# Refining an antibody Fv against a STAS/SEC14 domain-containing protein

The target is a STAS/SEC14 domain-containing protein from an Anaerolineae bacterium.

Target sequence: MTEKHHIEWDNLDKTVVLQTYEKGAGKADIYQMADKSAEMLNEVDHTVHLIIIEPVSRSVVSPTELKYLDKKVPPNQGMVMLVGGDKFSEIVKTIGDNLNNKAVANLRFVQTPEEARQYLVDELGVAYP

Starting Fv, with heavy chain (HC) and light chain (LC) each numbered sequentially: VH: EVQLVESGGGLVQPKGSLKLSCAASGFTFNNPAMNWVRQAPGKGLEWVARIRSEYGNYVTYYADSVKDRFTISRDDSQSMLYLQMNNLKTEDTAMYYCVRGLAQYWGQGTSVTVSS VL: DIQMTQSPASLSASVGETVTITCRASGNIYFDLAWFQQKQGKSPQLLVYNAGVLADGVPSRFSGSGSGTQYSLKINSLQPEDFGSYYCQHSSNNRWTFGGGTKLEIK

Predicted complex (target, then binder):
Amino acid sequence: MTEKHHIEWDNLDKTVVLQTYEKGAGKADIYQMADKSAEMLNEVDHTVHLIIIEPVSRSVVSPTELKYLDKKVPPNQGMVMLVGGDKFSEIVKTIGDNLNNKAVANLRFVQTPEEARQYLVDELGVAYP
Amino acid sequence: EVQLVESGGGLVQPKGSLKLSCAASGFTFNNPAMNWVRQAPGKGLEWVARIRSEYGNYVTYYADSVKDRFTISRDDSQSMLYLQMNNLKTEDTAMYYCVRGLAQYWGQGTSVTVSS
Amino acid sequence: DIQMTQSPASLSASVGETVTITCRASGNIYFDLAWFQQKQGKSPQLLVYNAGVLADGVPSRFSGSGSGTQYSLKINSLQPEDFGSYYCQHSSNNRWTFGGGTKLEIK
Repeated sequence: MTEKHHIEWDNLDKTVVLQTYEKGAGKADIYQMADKSAEMLNEVDHTVHLIIIEPVSRSVVSPTELKYLDKKVPPNQGMVMLVGGDKFSEIVKTIGDNLNNKAVANLRFVQTPEEARQYLVDELGVAYP
Repeated sequence: EVQLVESGGGLVQPKGSLKLSCAASGFTFNNPAMNWVRQAPGKGLEWVARIRSEYGNYVTYYADSVKDRFTISRDDSQSMLYLQMNNLKTEDTAMYYCVRGLAQYWGQGTSVTVSS
Repeated sequence: DIQMTQSPASLSASVGETVTITCRASGNIYFDLAWFQQKQGKSPQLLVYNAGVLADGVPSRFSGSGSGTQYSLKINSLQPEDFGSYYCQHSSNNRWTFGGGTKLEIK
């Protein structure tokens, strides 16, 4: 029953959203995060990148969750920086890419949130704070 | 619109020096990392140097072929990228491109010819 | 350091054909691969980054794919304007490595 996810703008320009999952997050947290993220991205007219923090390897993402995530990807969604990805995450991206799934198309794996921010600044010119 | 305009190329003798410039406009220059990439006549692309943004503490990186001879620098207040090239060799003959971050934006290049 | 091997070095094809260019890494590069097109006498242009993301303005007949150590650029329904050279690129520790290039000629 307790929500195990959090979402917020990561910078002042509202070009990055930080999505944080807590340990024990389940499928309901995935659906709720996708809905909330879509609402936030629809509030602006520019590209918004995502940083997704997972505390441990997730086993709750199935084809059903992938289809829902694909449906919820807004047109202004940019890069998706996954903090804490593993070999299962690589397999999910490969499968999703073969199916042209928008939720995994822009997925990039990093080890820390700071690495994600550094990439967005250096490569895409994002501003912090 | 994003623009990168290189200048400072030309003909120089071996062991000479040359300083390339790249004027940037249409974006917040301070944020992205900046690069130099070169292409010798009839050859492929070769990365030369990279300088990180203020966020990355302006750390610099160089290809082994130019290390200790070339210096990349930036002036964020003037939106300028530089490449100081010293002790030039004929192998440095190339078109030199200014390249922003993810390499979505390239300048038109400035030609450097190192010849006796 | 990761080494990038691009193949073929040259390729001839007719308008309307589908072509594939490959790039192989000496180790897992985790989708960190870009593709560039360079027309004769012009600056390179980014086609694909992060293995499969089309850059802005790139026609949908271009697509990138791959995982692990092997990545490909596919051009469906080849057009006359696709003639030129193609390069893959990987970034590691703020250093860039380009593949050797593929020259695509219209048959």

All structures and binding effects described here are computed predictions, and none has been measured.

## 1. LC Y49→F

The framework replacement LC Y49→F is expected to enhance affinity. Both rings rest against target M79, so the contacts show no obvious gain. Removing the hydroxyl may suit the nonpolar methionine better. This candidate becomes the parent, the design on which further replacements are made and judged.

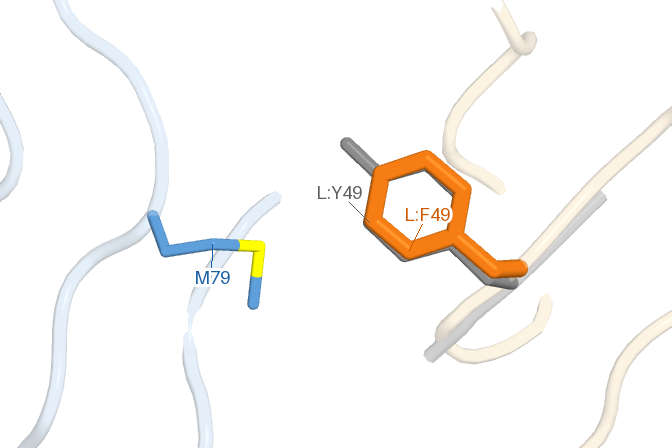
LC Y49→F beside target M79, with the old side chain in gray, the new one in orange and target residues in blue. In every panel, a dashed line is a polar contact in that particular model; the text goes by what most predictions agree on, which may be fewer bonds.

## 2. HC Y55→M

With HC Y55→M in CDR-H2, predicted affinity falls. The tyrosine hydrogen-bonds to target E114 and lies against E114, R117, Q118, V121 and Y128. Methionine keeps only V121. A flexible, nonpolar chain probably cannot stand in for a broad ring with a polar tip, and the parent keeps Y55.

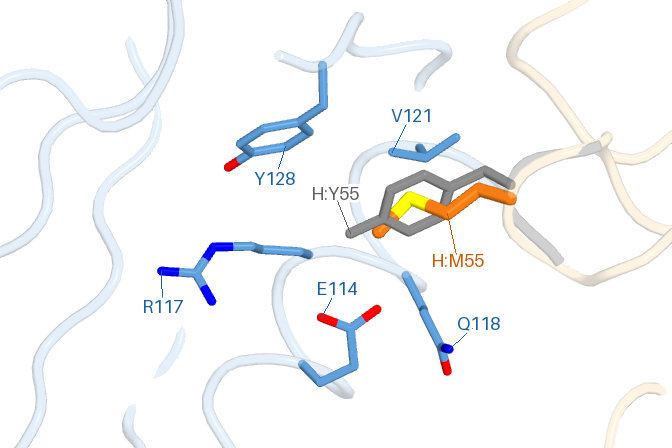
HC Y55→M with target E114, R117, Q118, V121 and Y128.

## 3. HC L102→P + LC F31→L

Combining HC L102→P + LC F31→L is expected to reduce affinity sharply. In the parent, HC L102 in CDR-H3 hydrogen-bonds through its backbone to target E123 and nestles against E123 and L124. LC F31 in CDR-L1 meets target K93 and F109.

The candidate cannot be placed reliably on the target. Proline lacks a backbone NH and leucine lacks an aromatic face, so either could be responsible. Neither is kept.

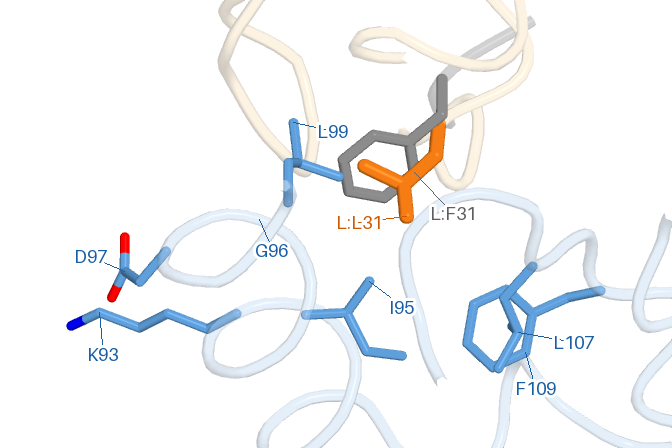
LC F31→L amid target residues including K93, I95, D97 and F109.

## 4. HC G101→E + HC L102→P

A large drop in affinity is predicted for HC G101→E + HC L102→P. The Fv binds in a different orientation, with P102 against target L12 instead of E123 and L124, and E101 without a lasting partner.

The parent's glycine just grazes target D122 and E123. A glutamate there could be repelled by these acids, while proline could disrupt the neighboring backbone bonding. Their effects cannot be separated, and the parent stands.

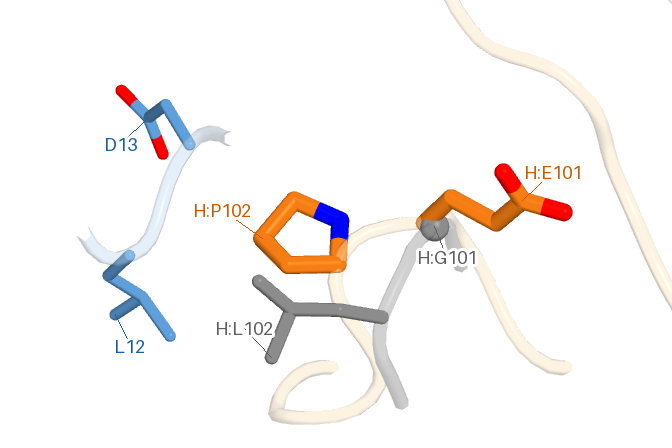
HC G101→E + HC L102→P near target L12 and D13, with the parent superimposed on the new pose.

## 5. LC F31→W

LC F31→W raises the expected affinity. Tryptophan preserves the contacts with target K93 and F109 and also reaches E90. Its larger ring probably covers more of the surface between the helix bearing E90 and K93 and the strand bearing F109.

Elsewhere, HC R50 gains a salt bridge to target D122 and HC R52 meets Q118. LC F49 slips away from target M79, and LC N50 loses its hydrogen bond to the target's L107 backbone. The candidate is the new parent.

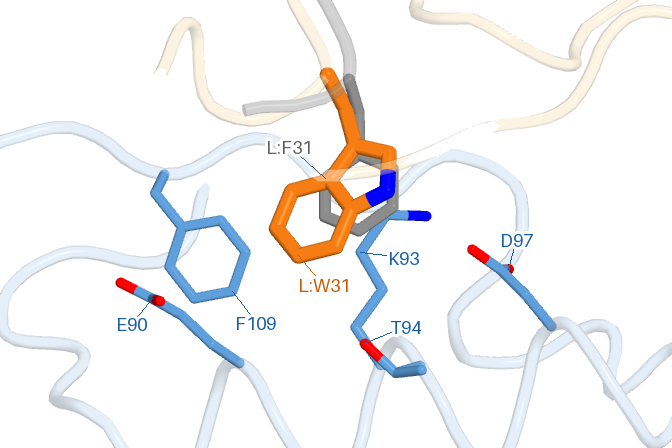
LC F31→W with target E90, K93, T94, D97 and F109.

## 6. HC N31→D

HC N31→D, in CDR-H1, is expected to reduce affinity greatly. The asparagine hydrogen-bonds to the backbone of target G125 and touches G125 and A127. With aspartate, no dependable binding arrangement emerges.

Although similar in shape, aspartate loses the amide's hydrogen-bond donor and brings negative charge toward an acidic part of the target. Either could explain the result, and N31 stays.

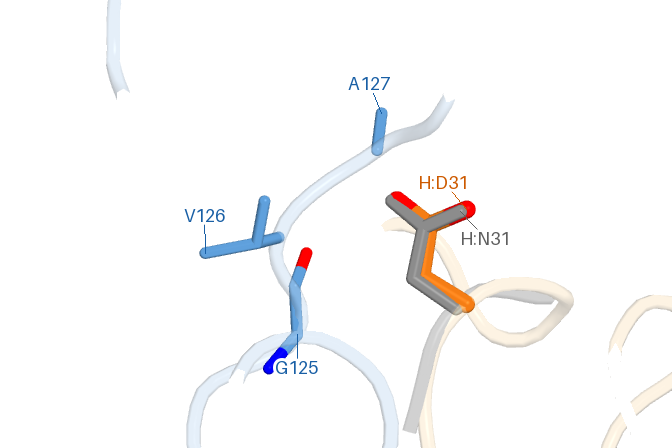
HC N31→D beside target G125, V126 and A127, with the candidate superimposed on the parent's pose.

## 7. HC N31→R + LC W31→F

Predicted affinity is much lower with HC N31→R + LC W31→F. Arginine still touches target G125 and A127 and forms a salt bridge with D13, but the hydrogen bond to G125 disappears. Phenylalanine retains the contacts with target E90, K93 and F109, while LC F49 and N50 recover their earlier interactions.

These contacts do not readily explain so large a decline. Candidate 5 suggests that the smaller ring bears part of the cost, but arginine's share is unknown. The parent is unchanged.

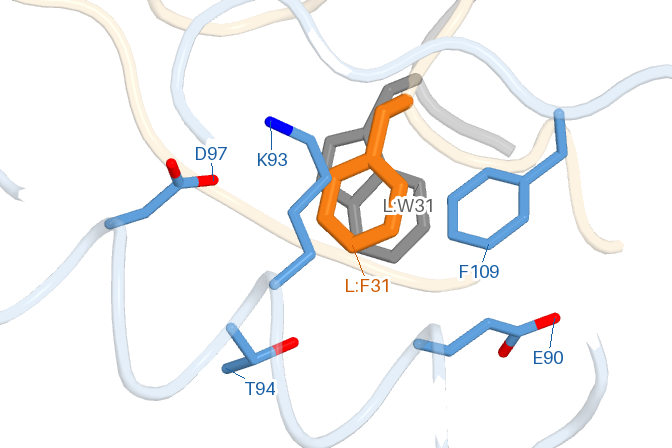
LC W31→F with target E90, K93, T94, D97 and F109.

## 8. HC F29→S + LC D32→K

The pair HC F29→S + LC D32→K is expected to enhance affinity. HC F29 has no persistent target contact, whereas serine touches G125. CDR-H1 also engages differently: HC N31 releases target G125 and A127, HC N30 takes over with a backbone-to-backbone hydrogen bond to G125 and a contact with A127, and HC P32 meets D122.

LC K32 still lies against target R108, but exchanges a salt bridge for the closeness of like charges, which is normally unfavorable. A better-seated CDR-H1 might outweigh that cost, though neither replacement is tested alone. Both pass into the new parent.

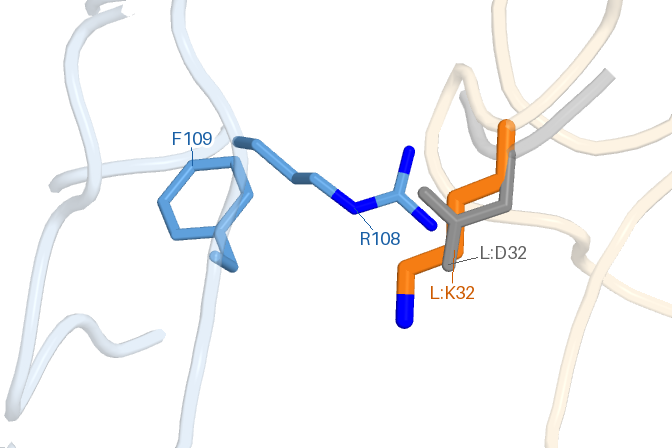
LC D32→K beside target R108 and F109.

## 9. LC W31→L

For LC W31→L, the prediction is a steep loss of affinity. Tryptophan spans target E90, K93 and F109, whereas leucine only brushes I95 and F109. Neighboring LC Y30 moves from target E90 to D86, and hydrogen bonds from HC R52 to target Q118 and LC N50 to target N106 vanish.

Hydrophobicity alone seems insufficient here, since the site appears to need a broad, flat ring. The parent retains tryptophan.

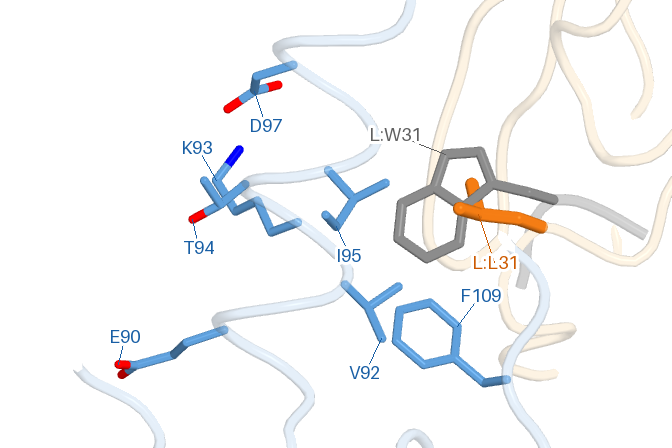
LC W31→L among target residues including E90, K93, I95 and F109.

## 10. LC F49→Y

Reverting with LC F49→Y is expected to reduce affinity. Phenylalanine sits against target M79 in this parent, while tyrosine only skims M79 and N106. This agrees with candidate 1 and suggests that the hydroxyl is unhelpful beside the methionine. F49 remains.

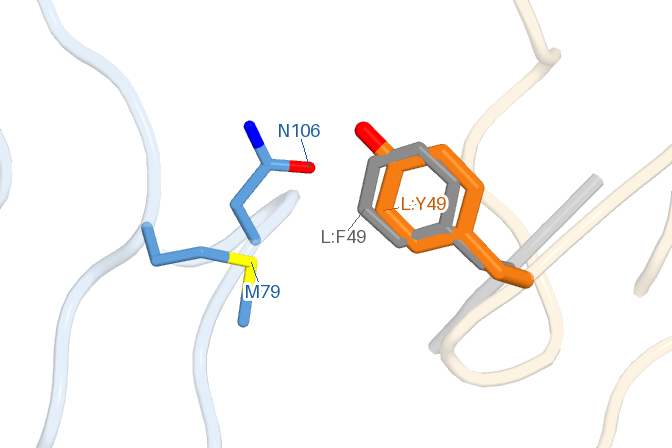
LC F49→Y with target M79 and N106.

## 11. LC V53→I

LC V53→I, in CDR-L2, leaves the expected affinity essentially unchanged. Isoleucine keeps valine's contact with target N106 and extends to M79. However, LC F49 loses M79 and LC N50 loses its hydrogen bond to N106. The extra carbon seems to redistribute contacts without a net benefit, so the parent keeps valine.

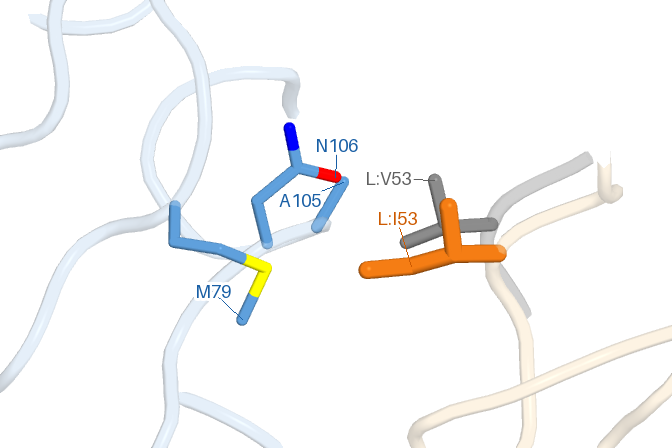
LC V53→I with target M79, A105 and N106.

## 12. LC Y30→Q + LC W31→F

Together, LC Y30→Q + LC W31→F are predicted to reduce affinity substantially. Glutamine fails to maintain tyrosine's contact with target E90. Phenylalanine keeps F109 but meets V92 and I95 in place of E90 and K93.

LC N50 trades hydrogen bonds with target N106 and R108 for one to the L107 backbone, and HC R52 loses its hydrogen bond to target Q118. Changing both aromatics probably unsettles CDR-L1, although the cost of losing Y30 alone is unknown. Neither replacement is carried forward.

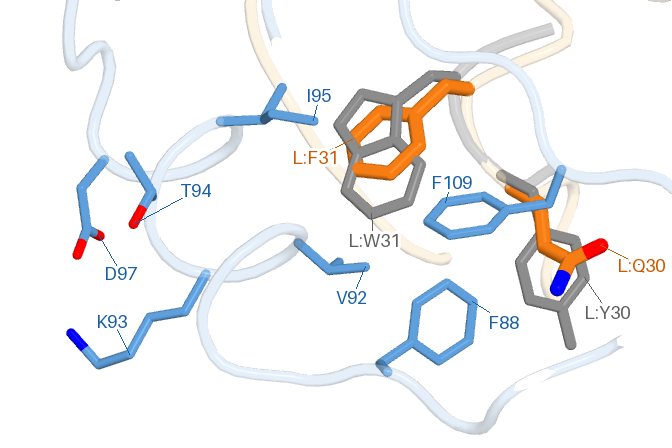
LC Y30→Q + LC W31→F near target residues including F88, V92, K93, I95 and F109.

## 13. HC L102→P + LC K32→D

HC L102→P + LC K32→D lowers the predicted affinity. Aspartate restores the salt bridge with target R108. Proline touches target L124 but gives up leucine's contact and backbone hydrogen bond with E123. LC F49 also loses target M79, and LC N50 its hydrogen bond to N106.

Every candidate containing P102 has fallen behind, which suggests that proline suits this loop poorly, though it never appears alone. The salt bridge is not enough to make this pair favorable, and the parent stays.

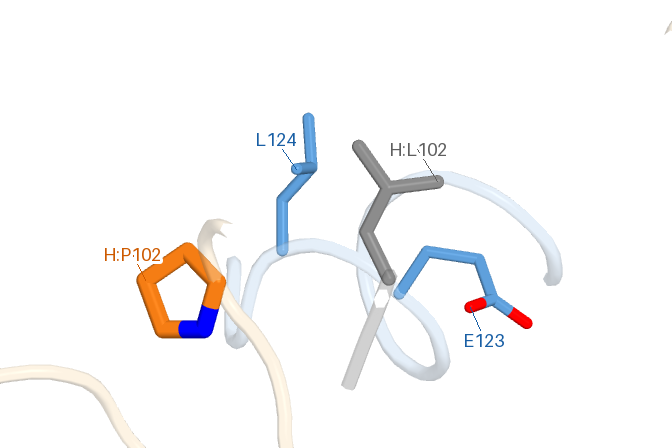
HC L102→P beside target E123 and L124, with the parent superimposed on the new pose.

## 14. HC S29→T + LC W31→N

Affinity is expected to fall heavily with HC S29→T + LC W31→N. Threonine touches target G125 just as serine does. Asparagine holds none of tryptophan's contacts with target E90, K93 and F109, and LC N50 loses its hydrogen bond to N106.

Given candidate 9, the missing ring is the likelier cause, but a contribution from threonine cannot be excluded. Both replacements are dropped.

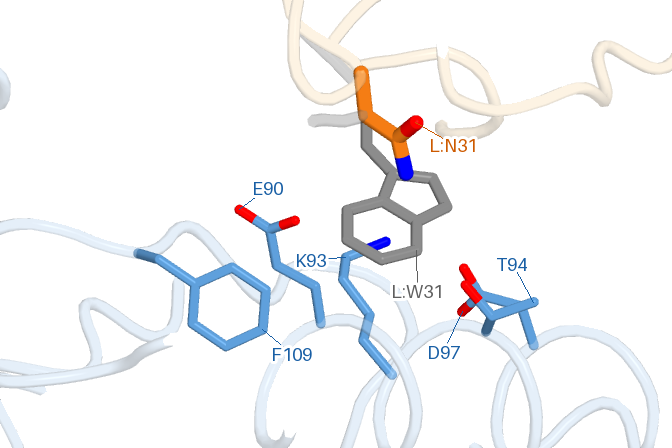
LC W31→N with target E90, K93, T94, D97 and F109.

## 15. HC G101→A

HC G101→A is expected to reduce affinity. Glycine only grazes target D122 and E123, while alanine rests against E123, and HC L102 and Q104 gain hydrogen bonds to that residue. In exchange, HC N30 loses its backbone bond to target G125, LC F49 leaves M79, and LC N50 loses its hydrogen bond to R108.

Even a methyl group may shift the Fv enough that local gains cost contacts elsewhere. The parent keeps glycine.

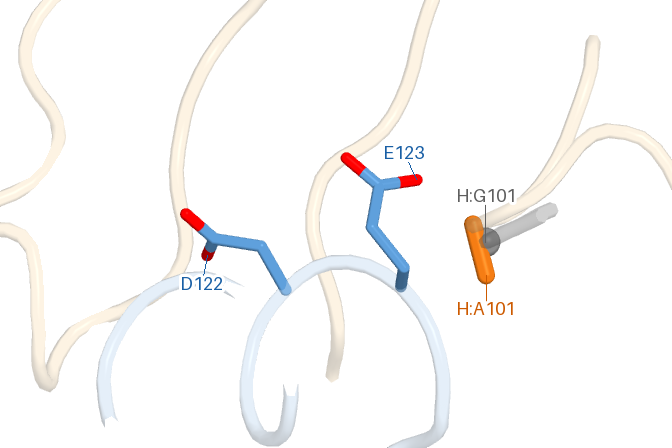
HC G101→A with target D122 and E123.

## The final design and what the target favors

Candidate 8 is the best design overall, carrying HC F29→S + LC Y49→F + LC F31→W + LC D32→K. Its modelled interface is confident, and its predicted affinity is far above that of the starting Fv.

Final sequence: VH: EVQLVESGGGLVQPKGSLKLSCAASGFTSNNPAMNWVRQAPGKGLEWVARIRSEYGNYVTYYADSVKDRFTISRDDSQSMLYLQMNNLKTEDTAMYYCVRGLAQYWGQGTSVTVSS VL: DIQMTQSPASLSASVGETVTITCRASGNIYWKLAWFQQKQGKSPQLLVFNAGVLADGVPSRFSGSGSGTQYSLKINSLQPEDFGSYYCQHSSNNRWTFGGGTKLEIK

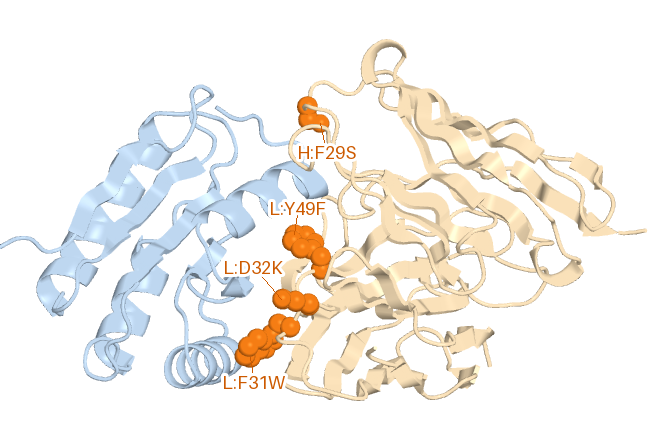
The final complex, with the target in pale blue, the Fv in pale orange and side chains that differ from the start as orange spheres.

The predictions favor a heavy chain that grips the target's acidic helix end and the loop after it. HC R52 and R50 supply positive charge to target D122 and E123, supported by hydrogen bonds from HC S53 to D122 and from the backbones of HC A33, L102 and N30 to D122, E123 and G125, respectively. HC 55 does better with tyrosine, whose ring and hydroxyl engage the patch around target E114, and HC 101 with glycine.

On the light chain, the predictions favor tryptophan at LC 31 across target E90, K93 and F109, flanked by LC Y30. They also favor phenylalanine at LC 49 beside target M79, with LC N50 offering polar contacts to N106 and R108. Valine or isoleucine serves at LC 53. HC S29 and LC K32 are supported only as a pair, so they do not show that target R108 prefers a positive neighbor.

The predictions argue against smaller side chains at LC 31, methionine at HC 55, aspartate at HC 31, added bulk at HC 101 and, less directly, proline at HC 102.